Side-chain replacements in a nanobody against a bS18 acetyltransferase

The target is [ribosomal protein bS18]-alanine N-acetyltransferase from Bacillota: MDRTAVRDMEERDLERVAEIEALSFSSPWSIEAFRKELRENSLAVYLVCEIDGELAGYMGMWKVVDEGHVTNVAVDPKFRGMGVGNELLSEMVIRARESNLVSMTLEVRVSNVQAIGLYKKHGFKDVGTRPKYYDNGEDAIIMWKTL

The starting binder is a 126-residue nanobody (VHH): EVQLVESGGGLVQPGGSLRLSCAASGRTESMIAMAWYRQAPGKGRELVAGITSYGEIPYADSVKGRFTISRDNAKNTLYLQMNSLRPEDTAVYYCVAFLRNDKRPPDVKRPFDLYWGQGTLVTVSS

This is the structural model for those sequences.
């Protein structure tokens, strides 16, 4: 049985976070960008998910007044299908409620049907589209969740 | 690209009132939200009240009914009317602006730039 744990991102995680970031995105953040975010952005929440002590994914959210804006969500390909995204999102919703946020929002690629399905399972609803939002010209779906 | 200048802080007795102002300049047309945060000695910054384009105006529970946030869009100025002040309201009050980053992020979302003012001190004591 895999032991899954979600916790706050720490500076000791950043080498592994940067690896996952590079596997997941075409313009990845640097380790220094993550370090600055952890040290200096008091309005951000960053979580990591471990499976048997190995960092499998991470998620970020900015608290914009009373709205939670999901920023970075990534799961290492070798851990896909193991519920990492679900565990991260479940804990982030808890953190949002603990912070007295009244809503959460995110953008997701129209082609990412798996992520869209996960967000809908957690009560996010389609509320609009950002045309040609991604650098390959793909649209984003804007999703909102009332908390 | 946005500069925020707070003013209106000072020393006031319990039960008194102060009005804080935050004048914004620069790329103010990109601002999507503004808020007041405060930081008491030895504590983290906490949201006092904020204005977005959506929904009701949130207030911290500790200030509801005593503080009123407002914004003059023509002057790009955020206000905080603070009434019935208590010693626990003593803090540095910071204005913050959230600006939409109109550059499209490739895969990693960073939808906002965050600008903080330098803060204005409010001291409530006898």
């Amino acid at each position: 049985m895999d032991r899954t744990a979600v916790r706050d991102m720490e500076e000791r995680d950043l080498e592994r976070v940067a690896e996952i970031e590079a596997l997941s995105f075409s313009s990845p953040w640097s380790i220094e960008a993550f370090r600055k975010e952890l040290r200096e952005n008091s309005l951000a929440v960053y979580l990591v998910c471990e499976i048997d002590g190995e960092l499998a994914g991470y998620m970020g959210m900015w608290k914009v007044v009373d709205e939670g804006h999901v920023t970075n969500v990534a799961v290492d390909p070798k851990f896909r299908g193991m519920g990492v995204g679900n565990e991260l999102l479940s804990e982030m919703v808890i953190r949002a409620r603990e912070s007295n946020l009244v809503s959460m929002t995110l953008e997701v690629r129209v082609s990412n049907v798996q992520a869209i399905g996960l967000y809908k399972k957690h009560g996010f609803k389609d509320v609009g589209t950002r045309p040609k939002y991604y650098d390959n010209g793909e649209d984003a779906i804007i999703m909102w969740k009332t908390l | 690209e946005v500069q925020l200048v707070e003013s209106g802080g000072g020393l006031v007795q319990p039960g008194g009132s102060l009005r804080l102002s935050c004048a914004a300049s620069g790329r103010t047309e990109s601002m999507i939200a503004m808020a007041w945060y405060r930081q008491a000695p030895g504590k983290g910054r906490e949201l006092v009240a904020g204005i977005t384009s959506y929904g009701e105006i949130p207030y911290a529970d500790s200030v509801k009914g005593r503080f009123t946030i407002s914004r003059d869009n023509a002057k790009n100025t955020l206000y905080l009317q603070m009434n019935s002040l208590r010693p626990e309201d003593t803090a540095v009050y910071y204005c913050v602006a959230f600006l939409r980053n109109d550059k499209r992020p490739p895969d990693v979302k960073r939808p906002f730039d965050l600008y903080w003012g330098q803060g204005t001190l409010v001291t409530v004591s006898s």

The site on the target includes a hydrophobic patch formed by Leu43, Trp62, Val64 and Val65, with Asp66, Glu67 and His69 alongside. It extends to Glu21 and to loops bearing Phe25, Trp29, Tyr133 and Tyr134. Numbering is sequential along each chain and follows no antibody scheme.

All structures, and all verdicts on whether binding rises, falls or holds, are computed rather than measured. Each design is made from and compared with the template, the best design so far, which at first is the starting nanobody.

The mutant Phe98Lys has diminished predicted binding. In the template, this CDR3 phenylalanine rests against the target's Leu43 and Val64. The lysine design cannot be placed reliably on the target, so its contacts are unknown, but a charged group is probably a poor substitute for a ring between two aliphatic side chains.

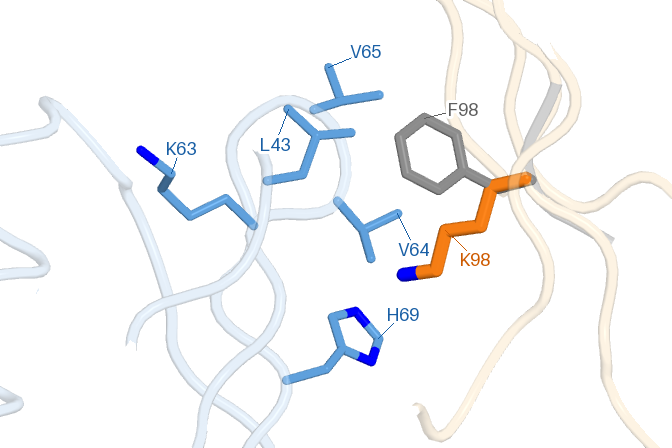
Phe98Lys is overlaid on the template's pose, with the old side chain gray, the new one orange, and target Leu43, Lys63, Val64, Val65 and His69 blue. Here and below, any dashes link polar atoms that lie close in one sampled model; the text goes by what most predictions agree on, which may be fewer bonds.

With the template as the baseline, Arg110Ala leaves predicted affinity about level. The CDR3 arginine lies against target Trp29 and Trp62 and forms a salt bridge with Glu37, whereas alanine only grazes Trp62 and Thr71. Binder Asp107 also loses its salt bridge to target Arg109. New hydrogen bonds from binder Arg104 to target Thr71, Asn72 and Tyr133 may compensate. The template keeps its arginine.

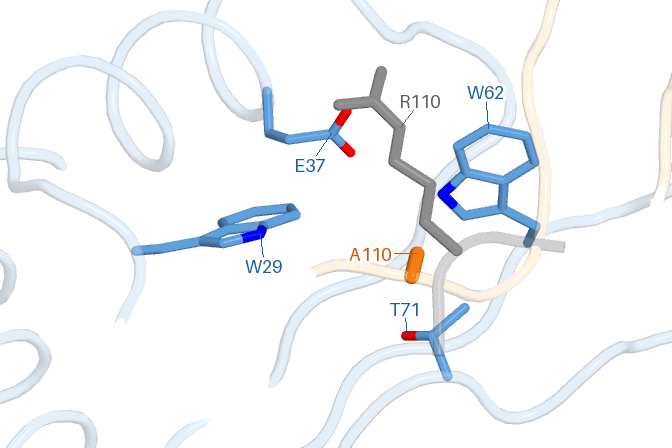
Arg110Ala is shown with target Trp29, Glu37, Trp62 and Thr71.

For Pro58Tyr, modelled binding is steady. Both residues at this CDR2 position touch the target's Val65 and Asp66. The larger side chain finds no additional partner, and the replacement is not adopted.

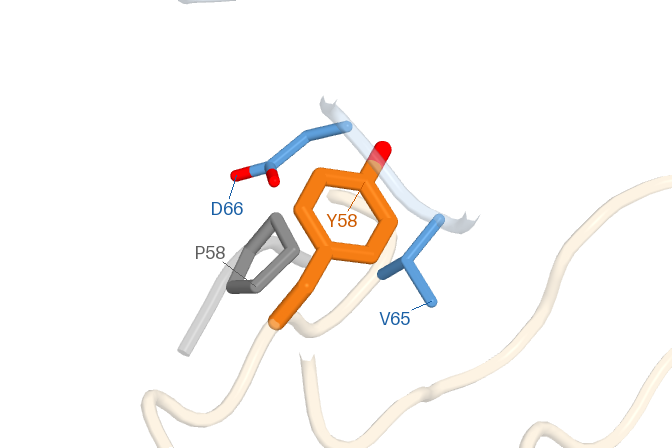
Pro58Tyr is shown beside target Val65 and Asp66.

The double mutant Gly50Arg + Leu114Gln has greatly diminished predicted binding. In the template, Gly50 of CDR2 just brushes target Val65, and Leu114 of CDR3 sits against target Leu43 and Trp62. No dependable pose emerges for the mutant. Arginine may crowd the space around the glycine, and glutamine may weaken a hydrophobic contact, but the two effects cannot be separated.

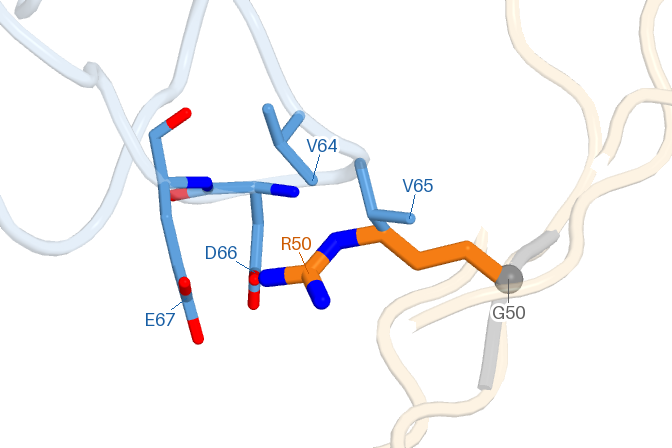
Gly50Arg is overlaid on the template's pose near target Val64, Val65, Asp66 and Glu67.

Relative to the template, Val108Lys + Phe112Val raises predicted affinity. In CDR3, position 108 moves from the target's Phe25 and Trp29 to Tyr133, while the smaller residue at 112 keeps Trp62 and Val64 but releases His69. Binder Pro111 now meets target Trp62 and His69, and binder Lys109 trades target Thr71 for Trp29. Other contacts lapse, including the salt bridge from binder Asp107 to target Arg109. The loop appears to settle into a better overall fit, though neither replacement can be credited alone. This design becomes the template.

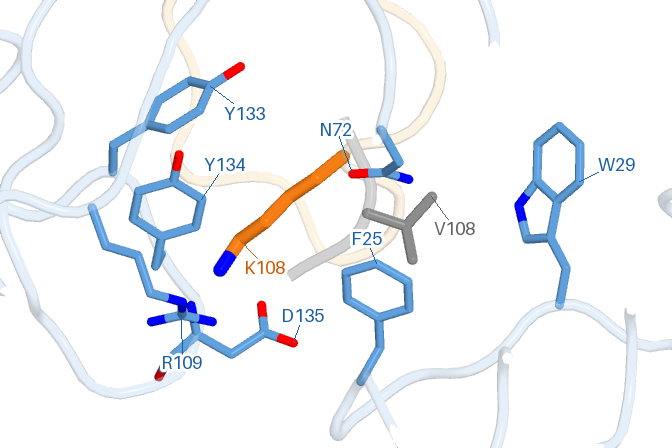
Val108Lys is shown among target residues including Phe25, Trp29, Tyr133 and Tyr134.

For Pro58Lys + Arg104Ile, computed binding is much lower. Lysine at 58 retains the contacts with target Val65 and Asp66. In CDR3, Arg104 hydrogen-bonds to the backbone of target Lys132 and leans on Tyr133, whereas isoleucine finds no lasting partner. Binder Lys109 also loses target Glu21 and Trp29. The contacts point toward the loss of the arginine, although the lysine could contribute.

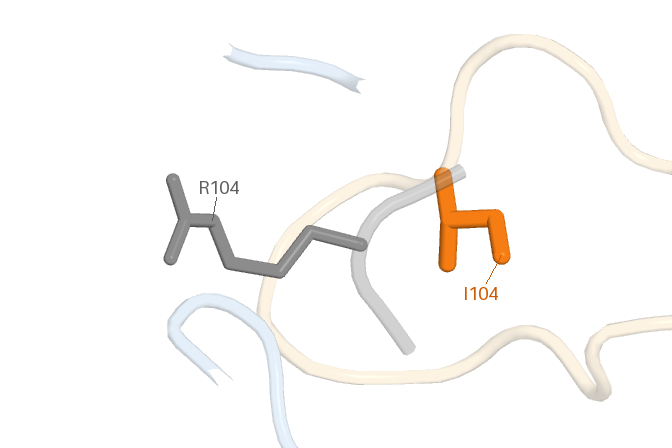
Arg104Ile is shown with the template overlaid on the new pose and no target residue near enough to draw.

The mutant Phe98Leu shows sharply diminished binding in the prediction. Phe98 in the current template touches the target's Leu43, Val64 and Val65, and the leucine design yields no trustworthy pose. Because leucine is also nonpolar, this suggests that the position needs the size or flat shape of the ring as well as its hydrophobicity.

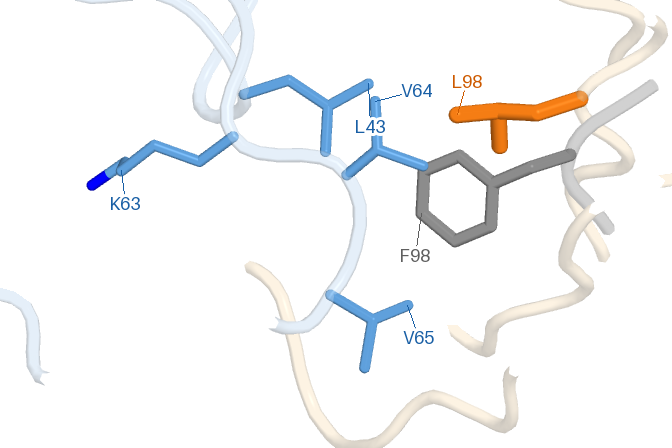
Phe98Leu is shown with target Leu43, Lys63, Val64 and Val65.

Against the template, Pro111Tyr lowers predicted affinity. The CDR3 proline nestles against target Trp62, His69 and Thr71. Tyrosine keeps only His69 of these and hydrogen-bonds to target Glu107 and Arg130. The new polar bonds apparently do not repay the loss of proline's compact fit or its restraint on the backbone.

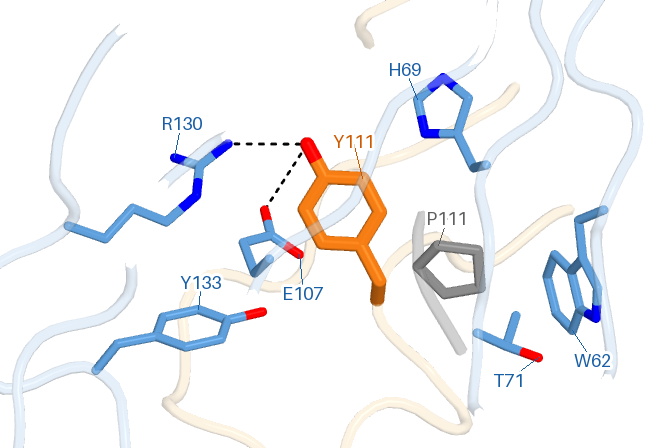
Pro111Tyr is shown with target Trp62, His69, Thr71, Glu107, Arg130 and Tyr133.

For Glu56Arg, predicted binding is higher. The CDR2 glutamate holds a negative charge near the target's Asp66, while arginine forms salt bridges with both Asp66 and Glu67. Turning repulsion into attraction is the likely reason, which shows why like charges across an interface deserve inspection. Arg56 joins the template.

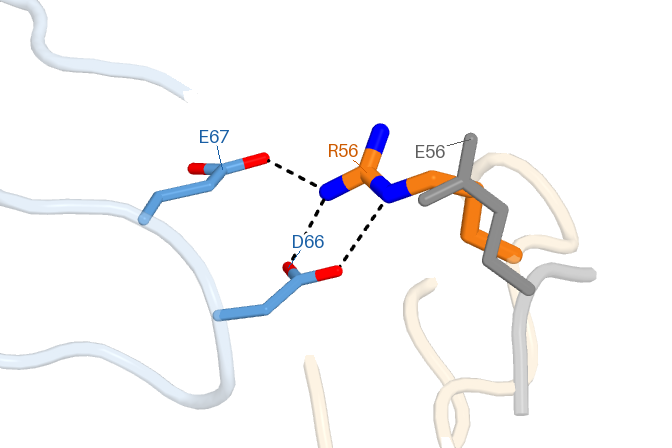
Glu56Arg is shown beside target Asp66 and Glu67.

In the mutant Lys109Pro, modelled binding is diminished. This CDR3 lysine pairs its charge with target Glu21 and lies along Trp29. Proline does neither and touches target Asn72 instead. Binder Lys108 also loses the salt bridge to target Glu107 that it makes in this template, so the cost probably extends along the loop.

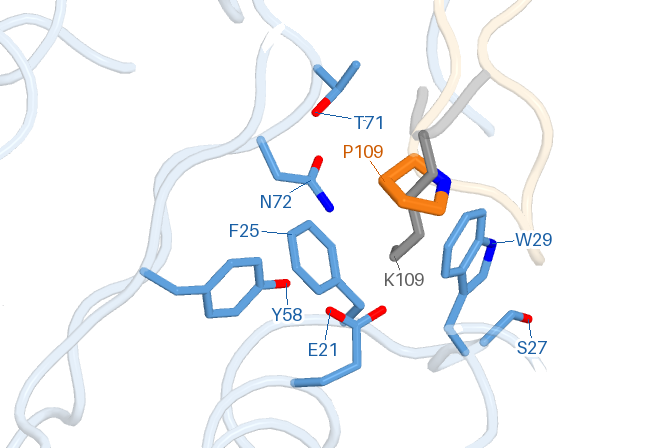
Lys109Pro is shown among target residues including Glu21, Phe25, Trp29 and Asn72.

Compared with the template, Phe98Glu greatly lowers predicted affinity. Glutamate keeps target Val64, reaches Trp62 and hydrogen-bonds to His69, but gives up Leu43 and Val65. Binder Lys109 also parts from target Glu21 and Trp29. Burying a carboxylate means stripping away its water, a cost that the new contacts seem unable to cover.

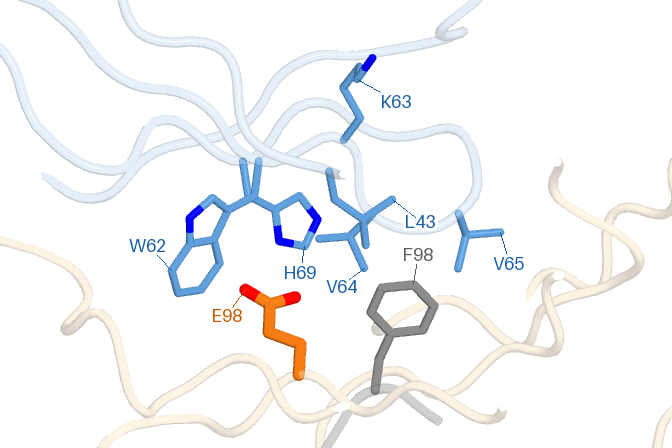
Phe98Glu is shown with target Leu43, Trp62, Lys63, Val64, Val65 and His69.

For Phe98Gln, computed binding is much lower. Glutamine hydrogen-bonds to the backbone of target Lys63 but retains only Val64 of the ring's three partners, and binder Lys108 and Lys109 lose their salt bridges. Since glutamine is neutral, charge alone cannot explain the results at position 98. What all four replacements share is the loss of the aromatic ring.

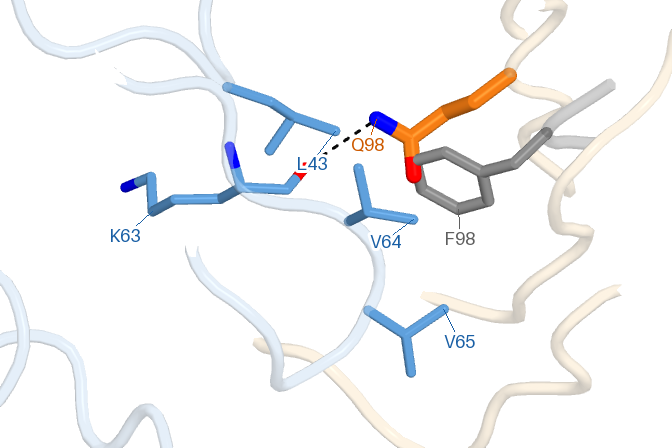
Phe98Gln is shown with target Leu43, Lys63, Val64 and Val65.

The mutant Pro106Met is predicted to bind less well. The CDR3 proline rests on target Asp135, while methionine only skims Ser27 and Asp135. Nearby, binder Arg104 loses target Tyr133, and the salt bridges of binder Lys108 and Lys109 disappear. Proline may help hold the loop in a shape that presents these neighbours to the target.

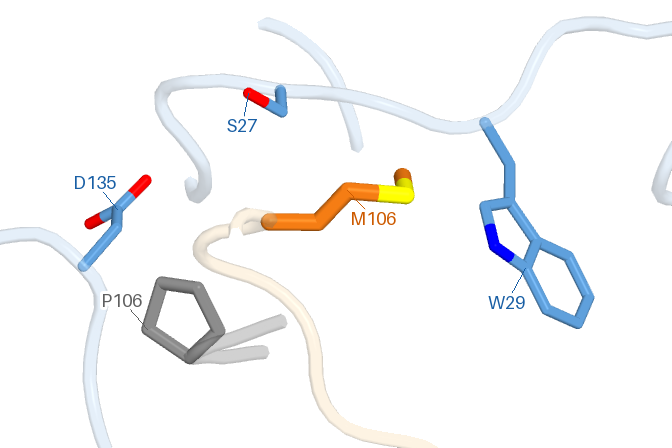
Pro106Met is shown with the template overlaid on the new pose, near target Ser27, Trp29 and Asp135.

Set against the template, Lys108Phe keeps predicted affinity near baseline. The salt bridge to target Glu107 gives way to aromatic contacts with Tyr133 and Tyr134, and binder Lys109 picks up target Phe25. One kind of interaction seems to substitute for another, and the template retains Lys108.

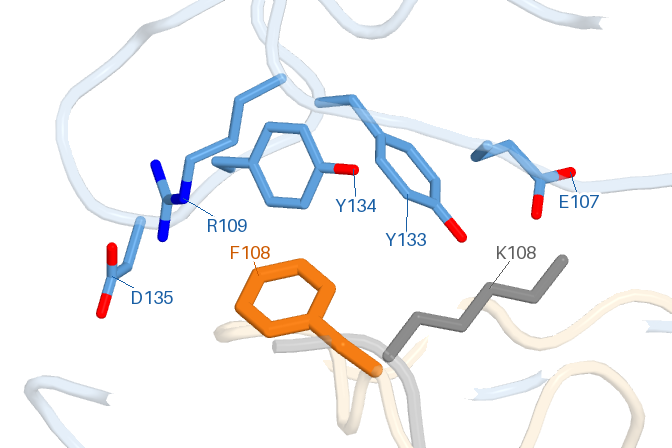
Lys108Phe is shown with target Glu107, Arg109, Tyr133, Tyr134 and Asp135.

For Ile32Tyr, modelled binding is higher. The CDR1 isoleucine has no persistent contact with the target. Tyrosine reaches the target's Val64, Glu67 and His69 and hydrogen-bonds to Glu67, although binder Val112 loses Val64. A long ring tipped with a hydroxyl plausibly suits this border between nonpolar and polar surface. Tyr32 is carried into the template.

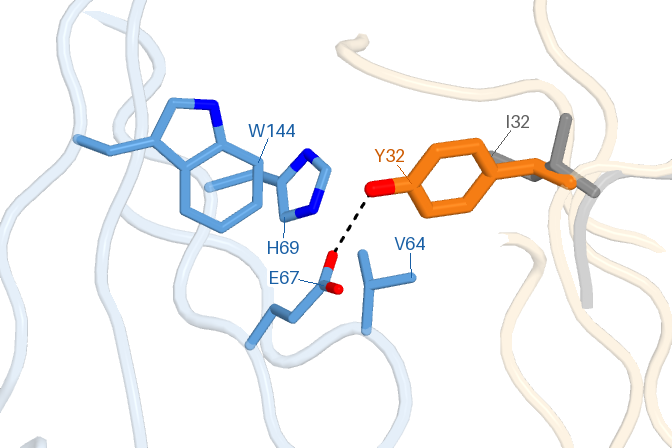
Ile32Tyr is shown with target Val64, Glu67, His69 and Trp144.

The double mutant Lys109Thr + Arg110Glu has greatly diminished predicted binding. Lys109 bridges to target Glu21 and touches Phe25, Trp29 and Asn72, all of which threonine exchanges for target Thr71 and a hydrogen bond to Glu107. Arg110 lies on target Trp62, whereas glutamate makes no stable contact. Binder Tyr32 also loses its hydrogen bond to target Glu67. Making the loop more negative may be unfavorable at a site with several acidic residues, but the share of each replacement is unknown.

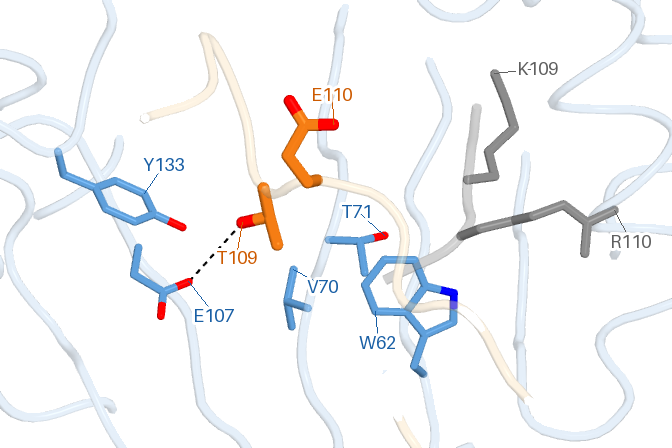
Lys109Thr + Arg110Glu is shown with the template overlaid on the new pose, near target Trp62, Val70, Thr71, Glu107 and Tyr133.

The best design overall is Ile32Tyr + Glu56Arg + Val108Lys + Phe112Val. Its interface is modelled with confidence, and it is predicted to bind far better than the starting nanobody. Its sequence is: EVQLVESGGGLVQPGGSLRLSCAASGRTESMYAMAWYRQAPGKGRELVAGITSYGRIPYADSVKGRFTISRDNAKNTLYLQMNSLRPEDTAVYYCVAFLRNDKRPPDKKRPVDLYWGQGTLVTVSS

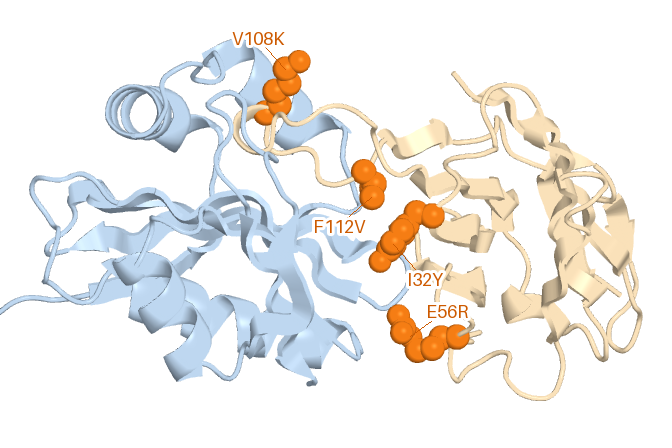
The whole final complex is shown with the target pale blue, the binder pale orange and the side chains that differ from the start as orange spheres.

Against this target, the predictions favor a binder that covers the patch of Leu43, Trp62, Val64 and Val65 with closely fitting nonpolar groups. Phenylalanine at binder position 98 is the clearest preference, accompanied by Leu114 and by framework Tyr37, Leu47 and Trp116, none of which is tested individually. At the edge of the patch, the predictions favor tyrosine at 32 to reach target Glu67 and His69, and arginine at 56 to pair with target Asp66 and Glu67.

In CDR3, they favor prolines at 106 and 111, a lysine at 109 that spans target Glu21 and Trp29, the combination of Lys108 and Val112, and probably Arg104. There is some latitude: tyrosine at 58, phenylalanine at 108 and alanine at 110 each leave predicted binding about level in the template where they are tried. The predictions argue against aliphatic, polar or charged substitutes for Phe98, against an acidic side chain facing target Asp66, and against gaining hydrogen bonds at the expense of close nonpolar packing.